# Fitting a nanobody to a DUF2188 domain

This site poses a problem of mixed chemistry. A helix, a neighboring strand and a loop place greasy leucines and alanines among charged side chains and exposed backbone. A binder has to cover the nonpolar surface without leaving polar groups short of partners.

The target is a DUF2188 domain-containing protein from Gammaproteobacteria, and the binder is a nanobody. All structures and binding effects here are computed predictions, with no experimental measurements behind them.

Target sequence: MPYFIYNIDPKKQLTYLDNNPNYREAREQARGLRAAQAEDDKGTIKIVFAQNQNEAERLLQATREAPVIGDD

Starting nanobody: DVQLVESGGGLVQPGGSLRLSCAASGRGFGFLNMGWFRQAPGKAREFVVAINHHGTTGDAVSLEGRFTISRDNAKNTVYLQINSLRPEDTAVYYCASALPKGGKVLEKPSDYDYWGQGTLVTVSS

This is the structural model for those sequences.
């Protein structure tokens, strides 16, 4: 199961960024992307462990501010 | 936050070659999609070539493969190699960066979040 990386806009839908089978690599990617976000970008970058994009998005929509696994 | 600074522009003769550089500052460069665009006077900004964070590239077909992008993540730098220069290549060249969108190579200006200030390439006629 891969680790999916999404940008979550408080008022908009989820934006898929990437996935990675390795948690350490996904964590470093998420940290790097957060550092690279524009200051006016109100999105929150989250990692979710899921079988596919559809499941990842269901989990994020159900627990919008609490990712299932792999908080960095 | 990422800041982008292009360099390497100048006056060149037709048939010549030029390499532009784009230095990125800030953390996270290796995870970003990078692209080169250009704008000739009185024309819209157009896509030249781009590279995603996995190293997959794409270019504008109309440019006939004369433009090659590469990146050096250790130096936080993206390059544009321009070969067989023509007078119609005269333009301001812009480096841009964006968050990834899966494995896509991003080709629209609206896909990009940060832009450099540009470097002028003039090809004598």
């Amino acid at each position: 199961m891969p680790y999916f990386i999404y940008n979550i806009d408080p008022k908009k839908q989820l934006t898929y960024l990437d996935n990675n089978p390795n948690y350490r690599e996904a964590r470093e990617q998420a940290r790097g992307l957060r550092a690279a976000q524009a200051e006016d970008d109100k999105g929150t970058i989250k990692i979710v462990f899921a079988q596919n994009q559809n499941e990842a998005e269901r989990l994020l929509q159900a627990t919008r501010e609490a990712p299932v696994i792999g908080d960095d | 936050d990422v800041q982008l600074v292009e360099s390497g522009g100048g006056l060149v003769q037709p048939g010549g070659s030029l390499r532009l550089s784009c230095a990125a500052s800030g953390r996270g460069f290796g995870f970003l999609n990078m692209g080169w665009f250009r704008q000739a006077p009185g024309k819209a900004r157009e896509f030249v070539v781009a590279i995603n964070h996995h190293g997959t590239t794409g270019d504008a077909v109309s440019l006939e493969g004369r433009f090659t992008i590469s990146r050096d993540n250790a130096k936080n730098t993206v390059y544009l190699q321009i070969n067989s220069l023509r007078p119609e290549d005269t333009a301001v060249y812009y480096c841009a960066s964006a968050l990834p969108k899966g494995g896509k190579v991003l080709e629209k200006p609206s896909d990009y979040d940060y832009w450099g200030q540009g470097t002028l390439v003039t090809v004598s006629s």

Numbering is sequential along each chain and follows no antibody scheme. Every mutation is in the binder, and each candidate is compared with the parent, the best design so far.

## Candidate 1

Q: What happens with Phe31 to Ser and Gly102 to Phe?

A: The modelled interaction gets much weaker, and no reliable pose emerges. In the parent, Phe31 of CDR1 covers the target helix at Glu28, Gln29, Gly32 and Leu33, while Gly102 of CDR3 makes a backbone hydrogen bond with Leu17 of the target strand. Losing the first ring or adding the second could be responsible.

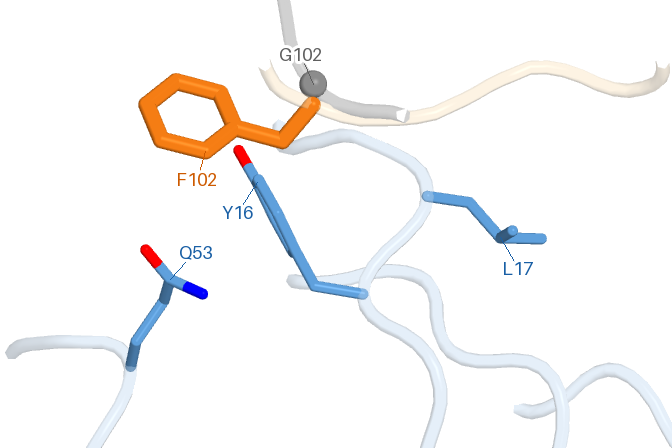
Gly102 to Phe on the parent's pose near target Tyr16, Leu17 and Gln53, with the old residue gray, the new orange and the target blue. Here and below, any dashes link polar atoms that lie close in one sampled model; the description keeps to bonds found in a majority of the models.

## Candidate 2

Q: How do Pro100 to Asp and Gly102 to Glu fare?

A: This is a far poorer predicted binder, with no dependable placement. Pro100 in CDR3 normally rests against target Leu17 and Leu33. Carboxylates are costly to bury, which may make both replacements unsuitable beside these leucines.

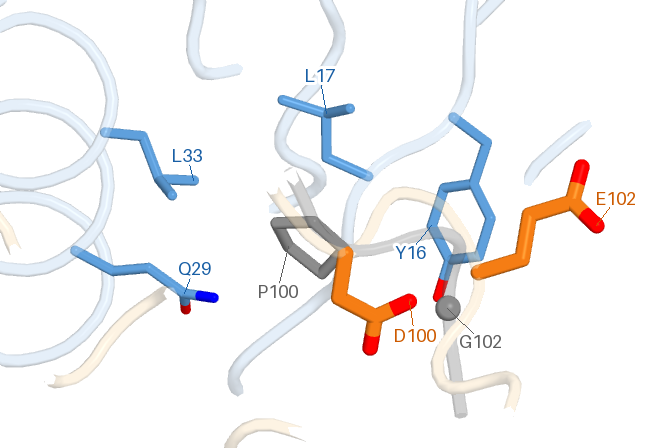
Pro100 to Asp and Gly102 to Glu on the parent's pose, with target Tyr16, Leu17, Gln29 and Leu33.

## Candidate 3

Q: What about Pro100 to Gln with Tyr114 to Phe?

A: Predicted binding falls sharply, and the pose is uncertain. Glutamine replaces proline's rigid, nonpolar ring with a flexible, polar chain. The parent's Tyr114, in CDR3, lies against target Gln37 and Ala38 and hydrogen-bonds to their backbone, and phenylalanine lacks its hydroxyl. Either change could matter.

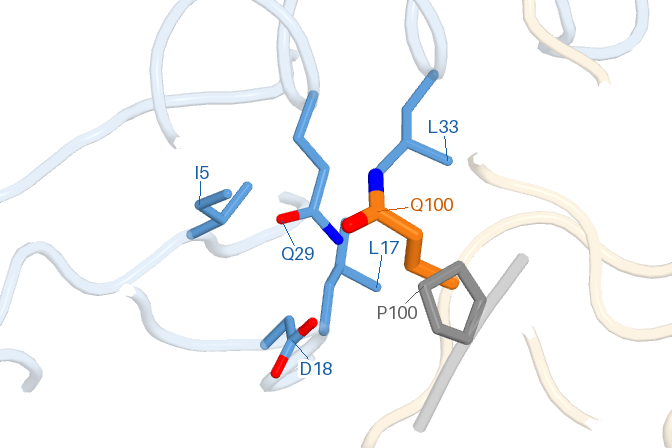
Pro100 to Gln on the parent's pose, with target Leu17, Asp18, Gln29 and Leu33.

## Candidate 4

Q: What follows from His54 to Lys and Gly102 to Ile?

A: The modelled interaction is much weaker, leaving no trustworthy pose. His54 in CDR2 hydrogen-bonds to target Asp18 in the parent. Lysine could in principle pair with that acid, but it arrives with a branched side chain at 102, so its own effect is unknown.

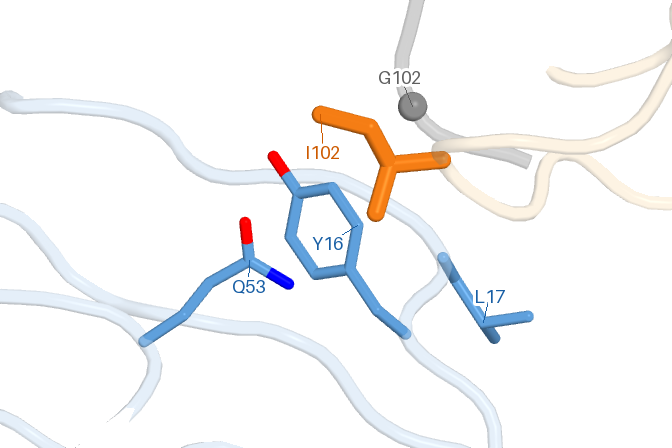
Gly102 to Ile on the parent's pose, with target Tyr16, Leu17 and Gln53.

## Candidate 5

Q: What do Gly28 to Ala and Leu99 to Gly do?

A: They make a much poorer predicted binder whose position is unresolved. The parent's Gly28, in CDR1, only grazes target Gly32, while Leu99 in CDR3 meets target Leu33. Removing that leucine pairing plausibly costs hydrophobic burial, though the added methyl at 28 may also contribute.

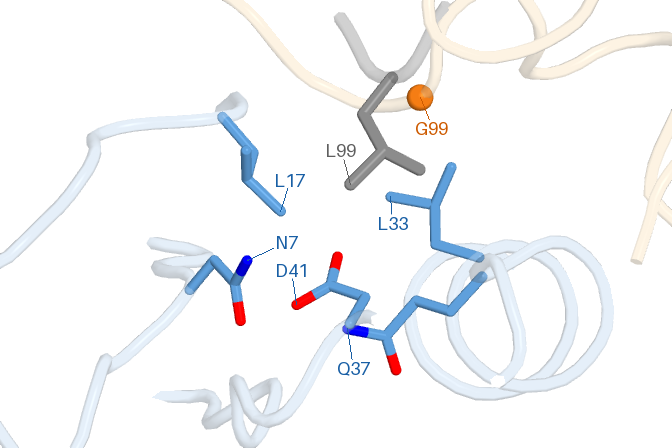
Leu99 to Gly on the parent's pose, with target Leu17, Leu33 and Gln37.

## Candidate 6

Q: How does Arg27 to Leu combine with Phe31 to Gly?

A: The modelled interaction weakens greatly, with no convincing pose. Arg27 in CDR1 lies along target Arg31 and Ala35 in the parent. Shortening it while deleting the Phe31 ring probably leaves much of the helix uncovered.

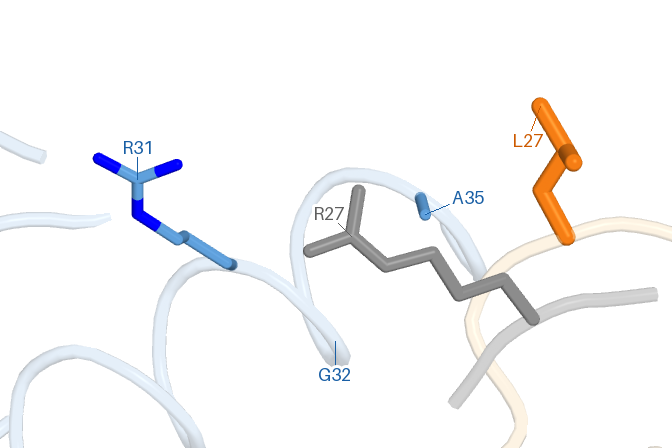
Arg27 to Leu, with target Arg31, Gly32 and Ala35.

## Candidate 7

Q: What results from Gly102 to Arg and Tyr114 to Phe?

A: The candidate is a far poorer predicted binder and cannot be placed reliably. It adds a long, charged chain where the binder's backbone meets target Leu17, and drops the hydroxyl available to the target loop. The two effects cannot be separated.

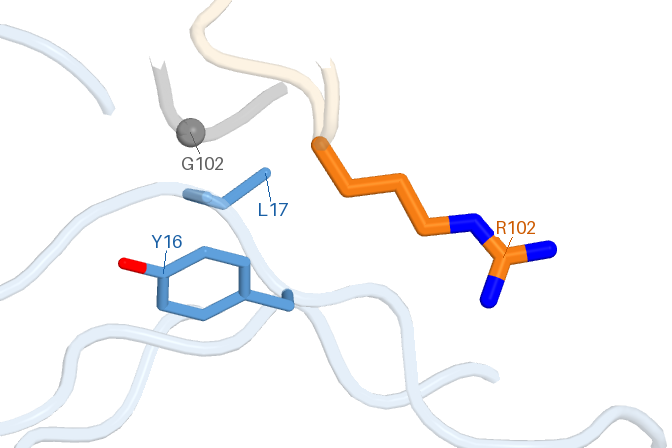
Gly102 to Arg on the parent's pose, with target Tyr16 and Leu17.

## Candidate 8

Q: What happens with Lys101 to Arg and Val105 to Ile, both in CDR3?

A: The modelled interaction gets stronger, and this becomes the parent. Lys101 only brushes target Tyr16 and Leu17, whereas Arg101 settles against target Thr15, perhaps helped by its broad, flat guanidinium group. Neither residue at 105 makes steady contact, and binder Arg27 loses touch with target Arg31. The pairing prevents crediting either mutation alone.

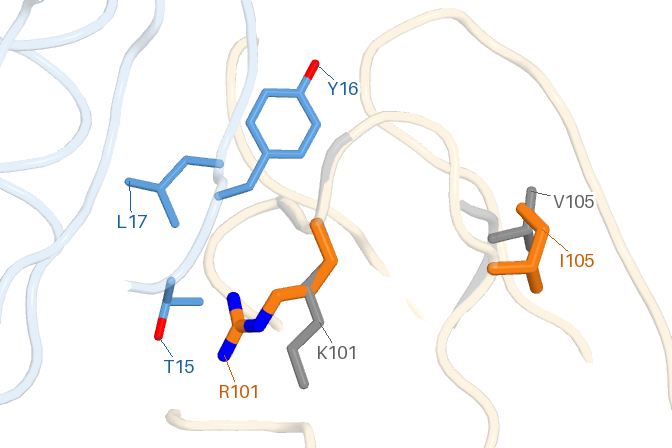
Lys101 to Arg and Val105 to Ile, with target Thr15, Tyr16 and Leu17.

## Candidate 9

Q: How do Pro100 to Ala and Gly102 to Arg compare with the parent?

A: Predicted binding is far weaker, with no settled pose. Alanine offers target Leu17 and Leu33 less surface than proline and restrains the loop less. However, the glycine that bonds to the strand changes too, so proline's share is unclear.

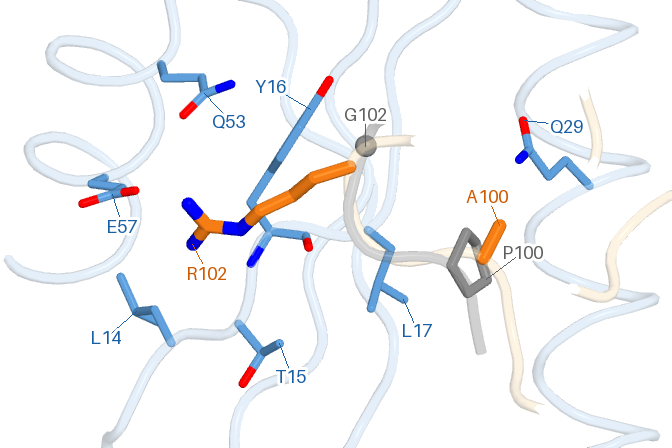
Pro100 to Ala and Gly102 to Arg on the parent's pose, with target Thr15, Tyr16, Leu17 and Gln29.

## Candidate 10

Q: What comes of Phe31 to Tyr and His53 to Asn?

A: This is a better predicted binder, and both mutations carry forward. Tyr31 covers the same helix residues as phenylalanine, adding a hydroxyl that may suit their partly polar surroundings. Asn53 in CDR2 keeps histidine's hydrogen bond to target Asp18 with less packing, and binder Asp113 now touches target Ala38. Which mutation helps is unresolved.

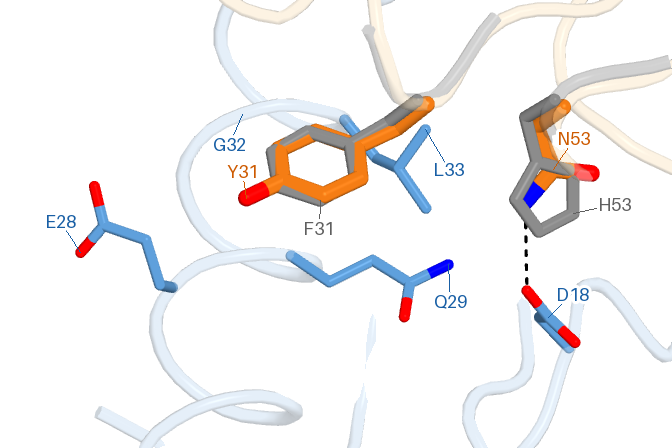
Phe31 to Tyr and His53 to Asn, with target Asp18, Glu28, Gln29, Gly32 and Leu33.

## Candidate 11

Q: What does Gly102 to Val do alone?

A: It makes the modelled interaction much weaker and the pose unreliable. This isolates position 102. The parent's bond to target Leu17 needs only backbone atoms, so glycine's advantage may be its freedom to adopt loop shapes that other residues strain to reach.

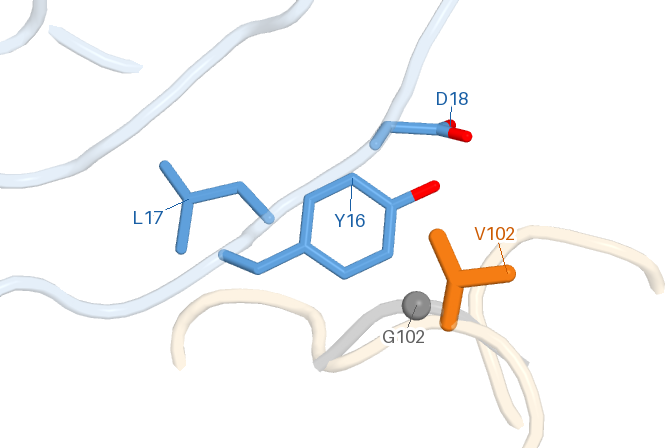
Gly102 to Val, with target Tyr16, Leu17 and Asp18.

## Candidate 12

Q: What about Arg27 to Trp with Tyr114 to Trp?

A: The result is a much poorer predicted binder. Trp27 touches target Gly32 and Ala35 but loses the salt bridge that Arg27 makes with target Glu28 in this parent. Trp114 meets target Ala36 and Gln37 without tyrosine's hydrogen bond to the Gln37 backbone, and binder Asp113 leaves target Ala38. Larger rings apparently do not compensate for those polar links.

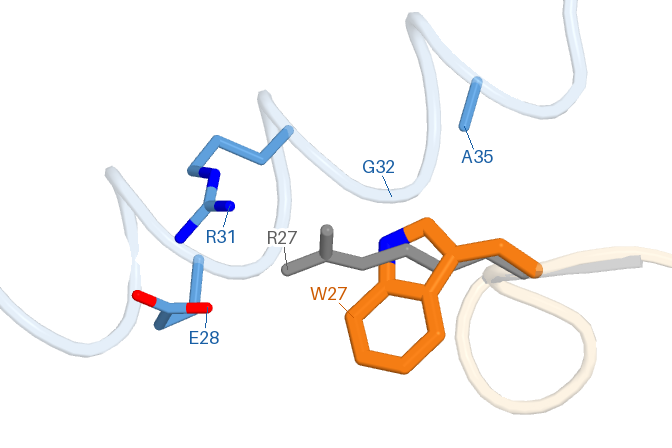
Arg27 to Trp, with target Glu28, Arg31, Gly32 and Ala35.

## Candidate 13

Q: What is the effect of the reversal Arg101 to Lys?

A: The modelled interaction gets far weaker, and no pose is dependable. Both residues are positive, so arginine's shape against target Thr15 probably matters beyond its charge. The starting design does dock with lysine, so the size of this penalty may depend on the other mutations.

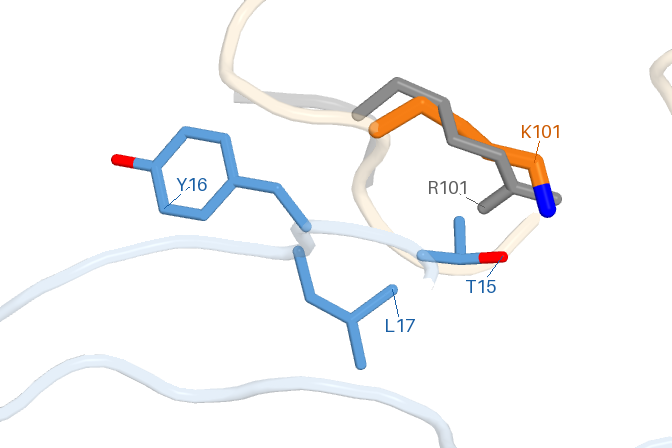
Arg101 to Lys on the parent's pose, with target Thr15, Tyr16 and Leu17.

## Candidate 14

Q: How does Gly30 to Glu, in CDR1, fare?

A: It gives a better predicted binder, which becomes the parent. Neither residue touches the target steadily, although binder Arg27 regains contact with target Arg31. Glutamate might steady the loop, but direct contacts do not explain the gain.

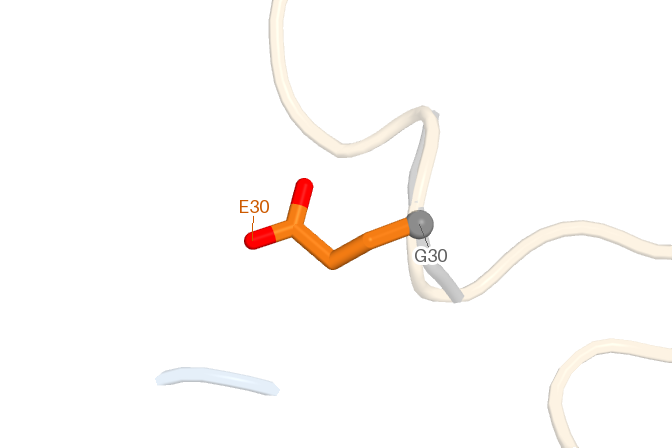
Gly30 to Glu, with no target residue close enough to draw.

## Candidate 15

Q: What follows from Arg27 to Gln and Gly102 to Val?

A: Predicted binding weakens greatly. Neutral Gln27 loses the salt bridge to target Glu28 and only skims the helix. Val102 keeps the backbone bond to target Leu17 and adds contact from Tyr16 to Asp18, so valine can fit, though perhaps with strain. Binder Tyr114 gains a bond to the target Ala38 backbone, while Asp113 loses that neighbor.

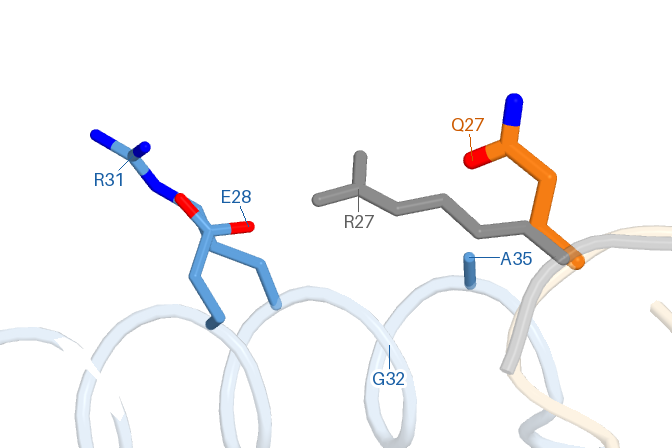
Arg27 to Gln, with target Glu28, Arg31, Gly32 and Ala35.

## Candidate 16

Q: What happens with Leu32 to Phe, in CDR1?

A: The candidate is a far poorer predicted binder. Leucine touches target Ala36, and phenylalanine also reaches target Leu33. Binder Tyr114 trades its hydrogen bond with the target Gln37 backbone for bonds to Ala36 and Ala38, and binder Asp113 loses its contact. The bulkier ring may disturb the neighboring fit.

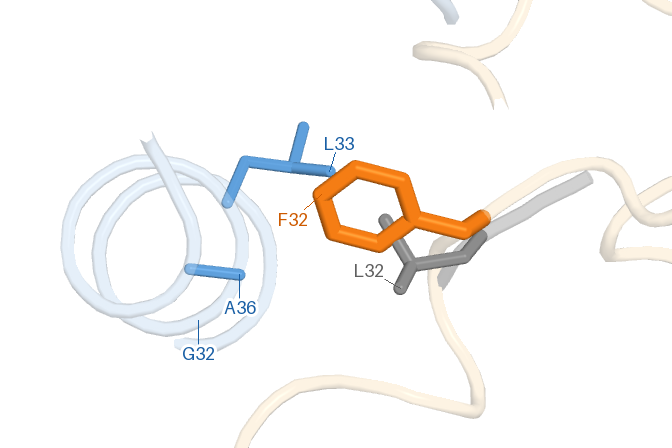
Leu32 to Phe, with target Gly32, Leu33 and Ala36.

## Candidate 17

Q: What does Glu107 to Ser do in CDR3?

A: The modelled interaction is essentially unchanged, and the parent stays. Neither side chain makes steady target contact, consistent with this charge mattering little.

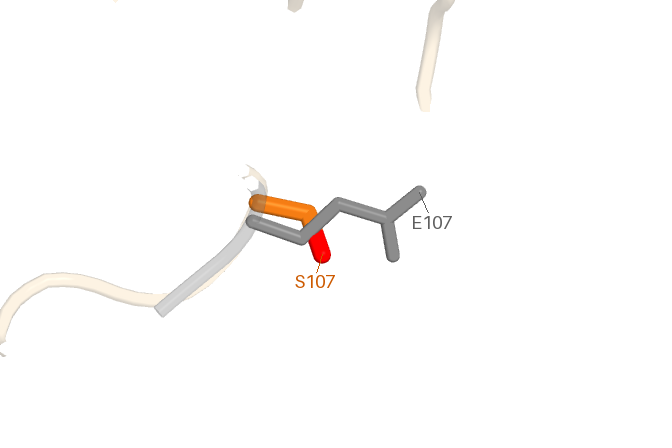
Glu107 to Ser, with no target residue close enough to draw.

## Candidate 18

Q: How do Tyr31 to His and Gly102 to Asn fare?

A: The modelled interaction gets much weaker. The smaller His31 no longer reaches target Glu28. Asn102 keeps the backbone bond to target Leu17 and adds a hydrogen bond to Tyr16. Binder Tyr114 gains a bond to target Ala38, but Arg27 and Asp113 lose contact with target Arg31 and Ala38, respectively. Reduced helix coverage or the loss of glycine could outweigh the new bonds.

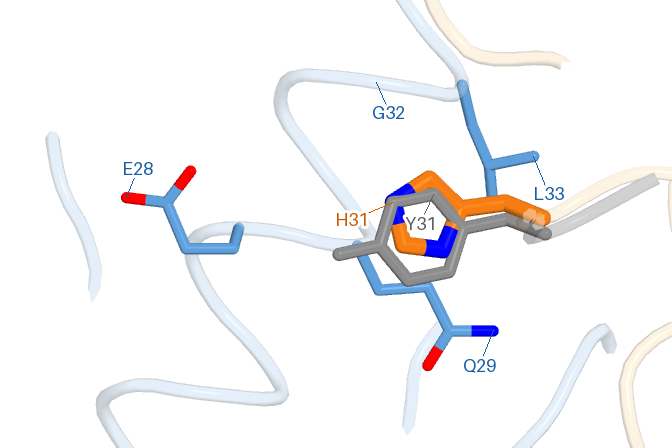
Tyr31 to His, with target Glu28, Gln29, Gly32 and Leu33.

## What this target wants

The best design is candidate 14, a far better predicted binder than the start, with a confidently modelled interface. It carries Gly30 to Glu, Phe31 to Tyr, His53 to Asn, Lys101 to Arg and Val105 to Ile.

Final nanobody: DVQLVESGGGLVQPGGSLRLSCAASGRGFEYLNMGWFRQAPGKAREFVVAINNHGTTGDAVSLEGRFTISRDNAKNTVYLQINSLRPEDTAVYYCASALPRGGKILEKPSDYDYWGQGTLVTVSS

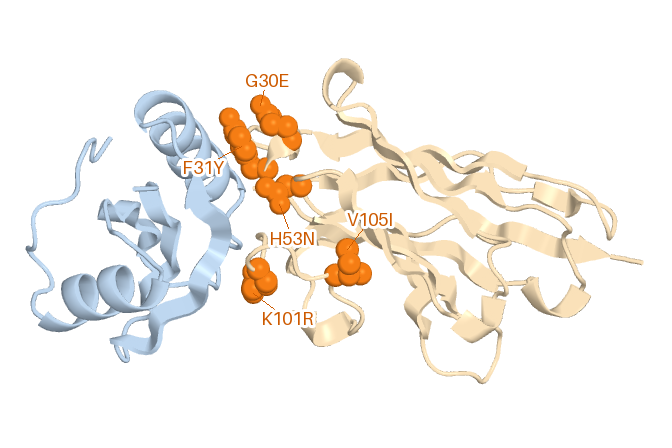
The final complex, with the target pale blue, the binder pale orange and side chains that differ from the start as orange spheres.

Along the target helix, the predictions favor a large aromatic ring at binder position 31, Arg27 paired with target Glu28, and leucine at 32 against target Ala36. The binder's framework also contributes, with Asp1 bonding to the target Ala35 backbone and Val2 touching Ala36.

At the strand, they favor glycine at 102 for the backbone bond to target Leu17, arginine at 101 against Thr15, and hydrogen-bonding side chains at 53 and 54 for Asp18. Nonpolar Leu99 and Pro100 cover the target's leucines, while Tyr114 and Asp113 meet its loop at Gln37 and Ala38. Glu30 helps without steady contact.

The predictions argue most directly against replacing Gly102, enlarging Leu32 or returning to Lys101. Paired mutations also warn against shrinking residue 31, removing Arg27's charge or altering Leu99, Pro100 and Tyr114. An extra contact is not enough when it comes with a poorer fit elsewhere.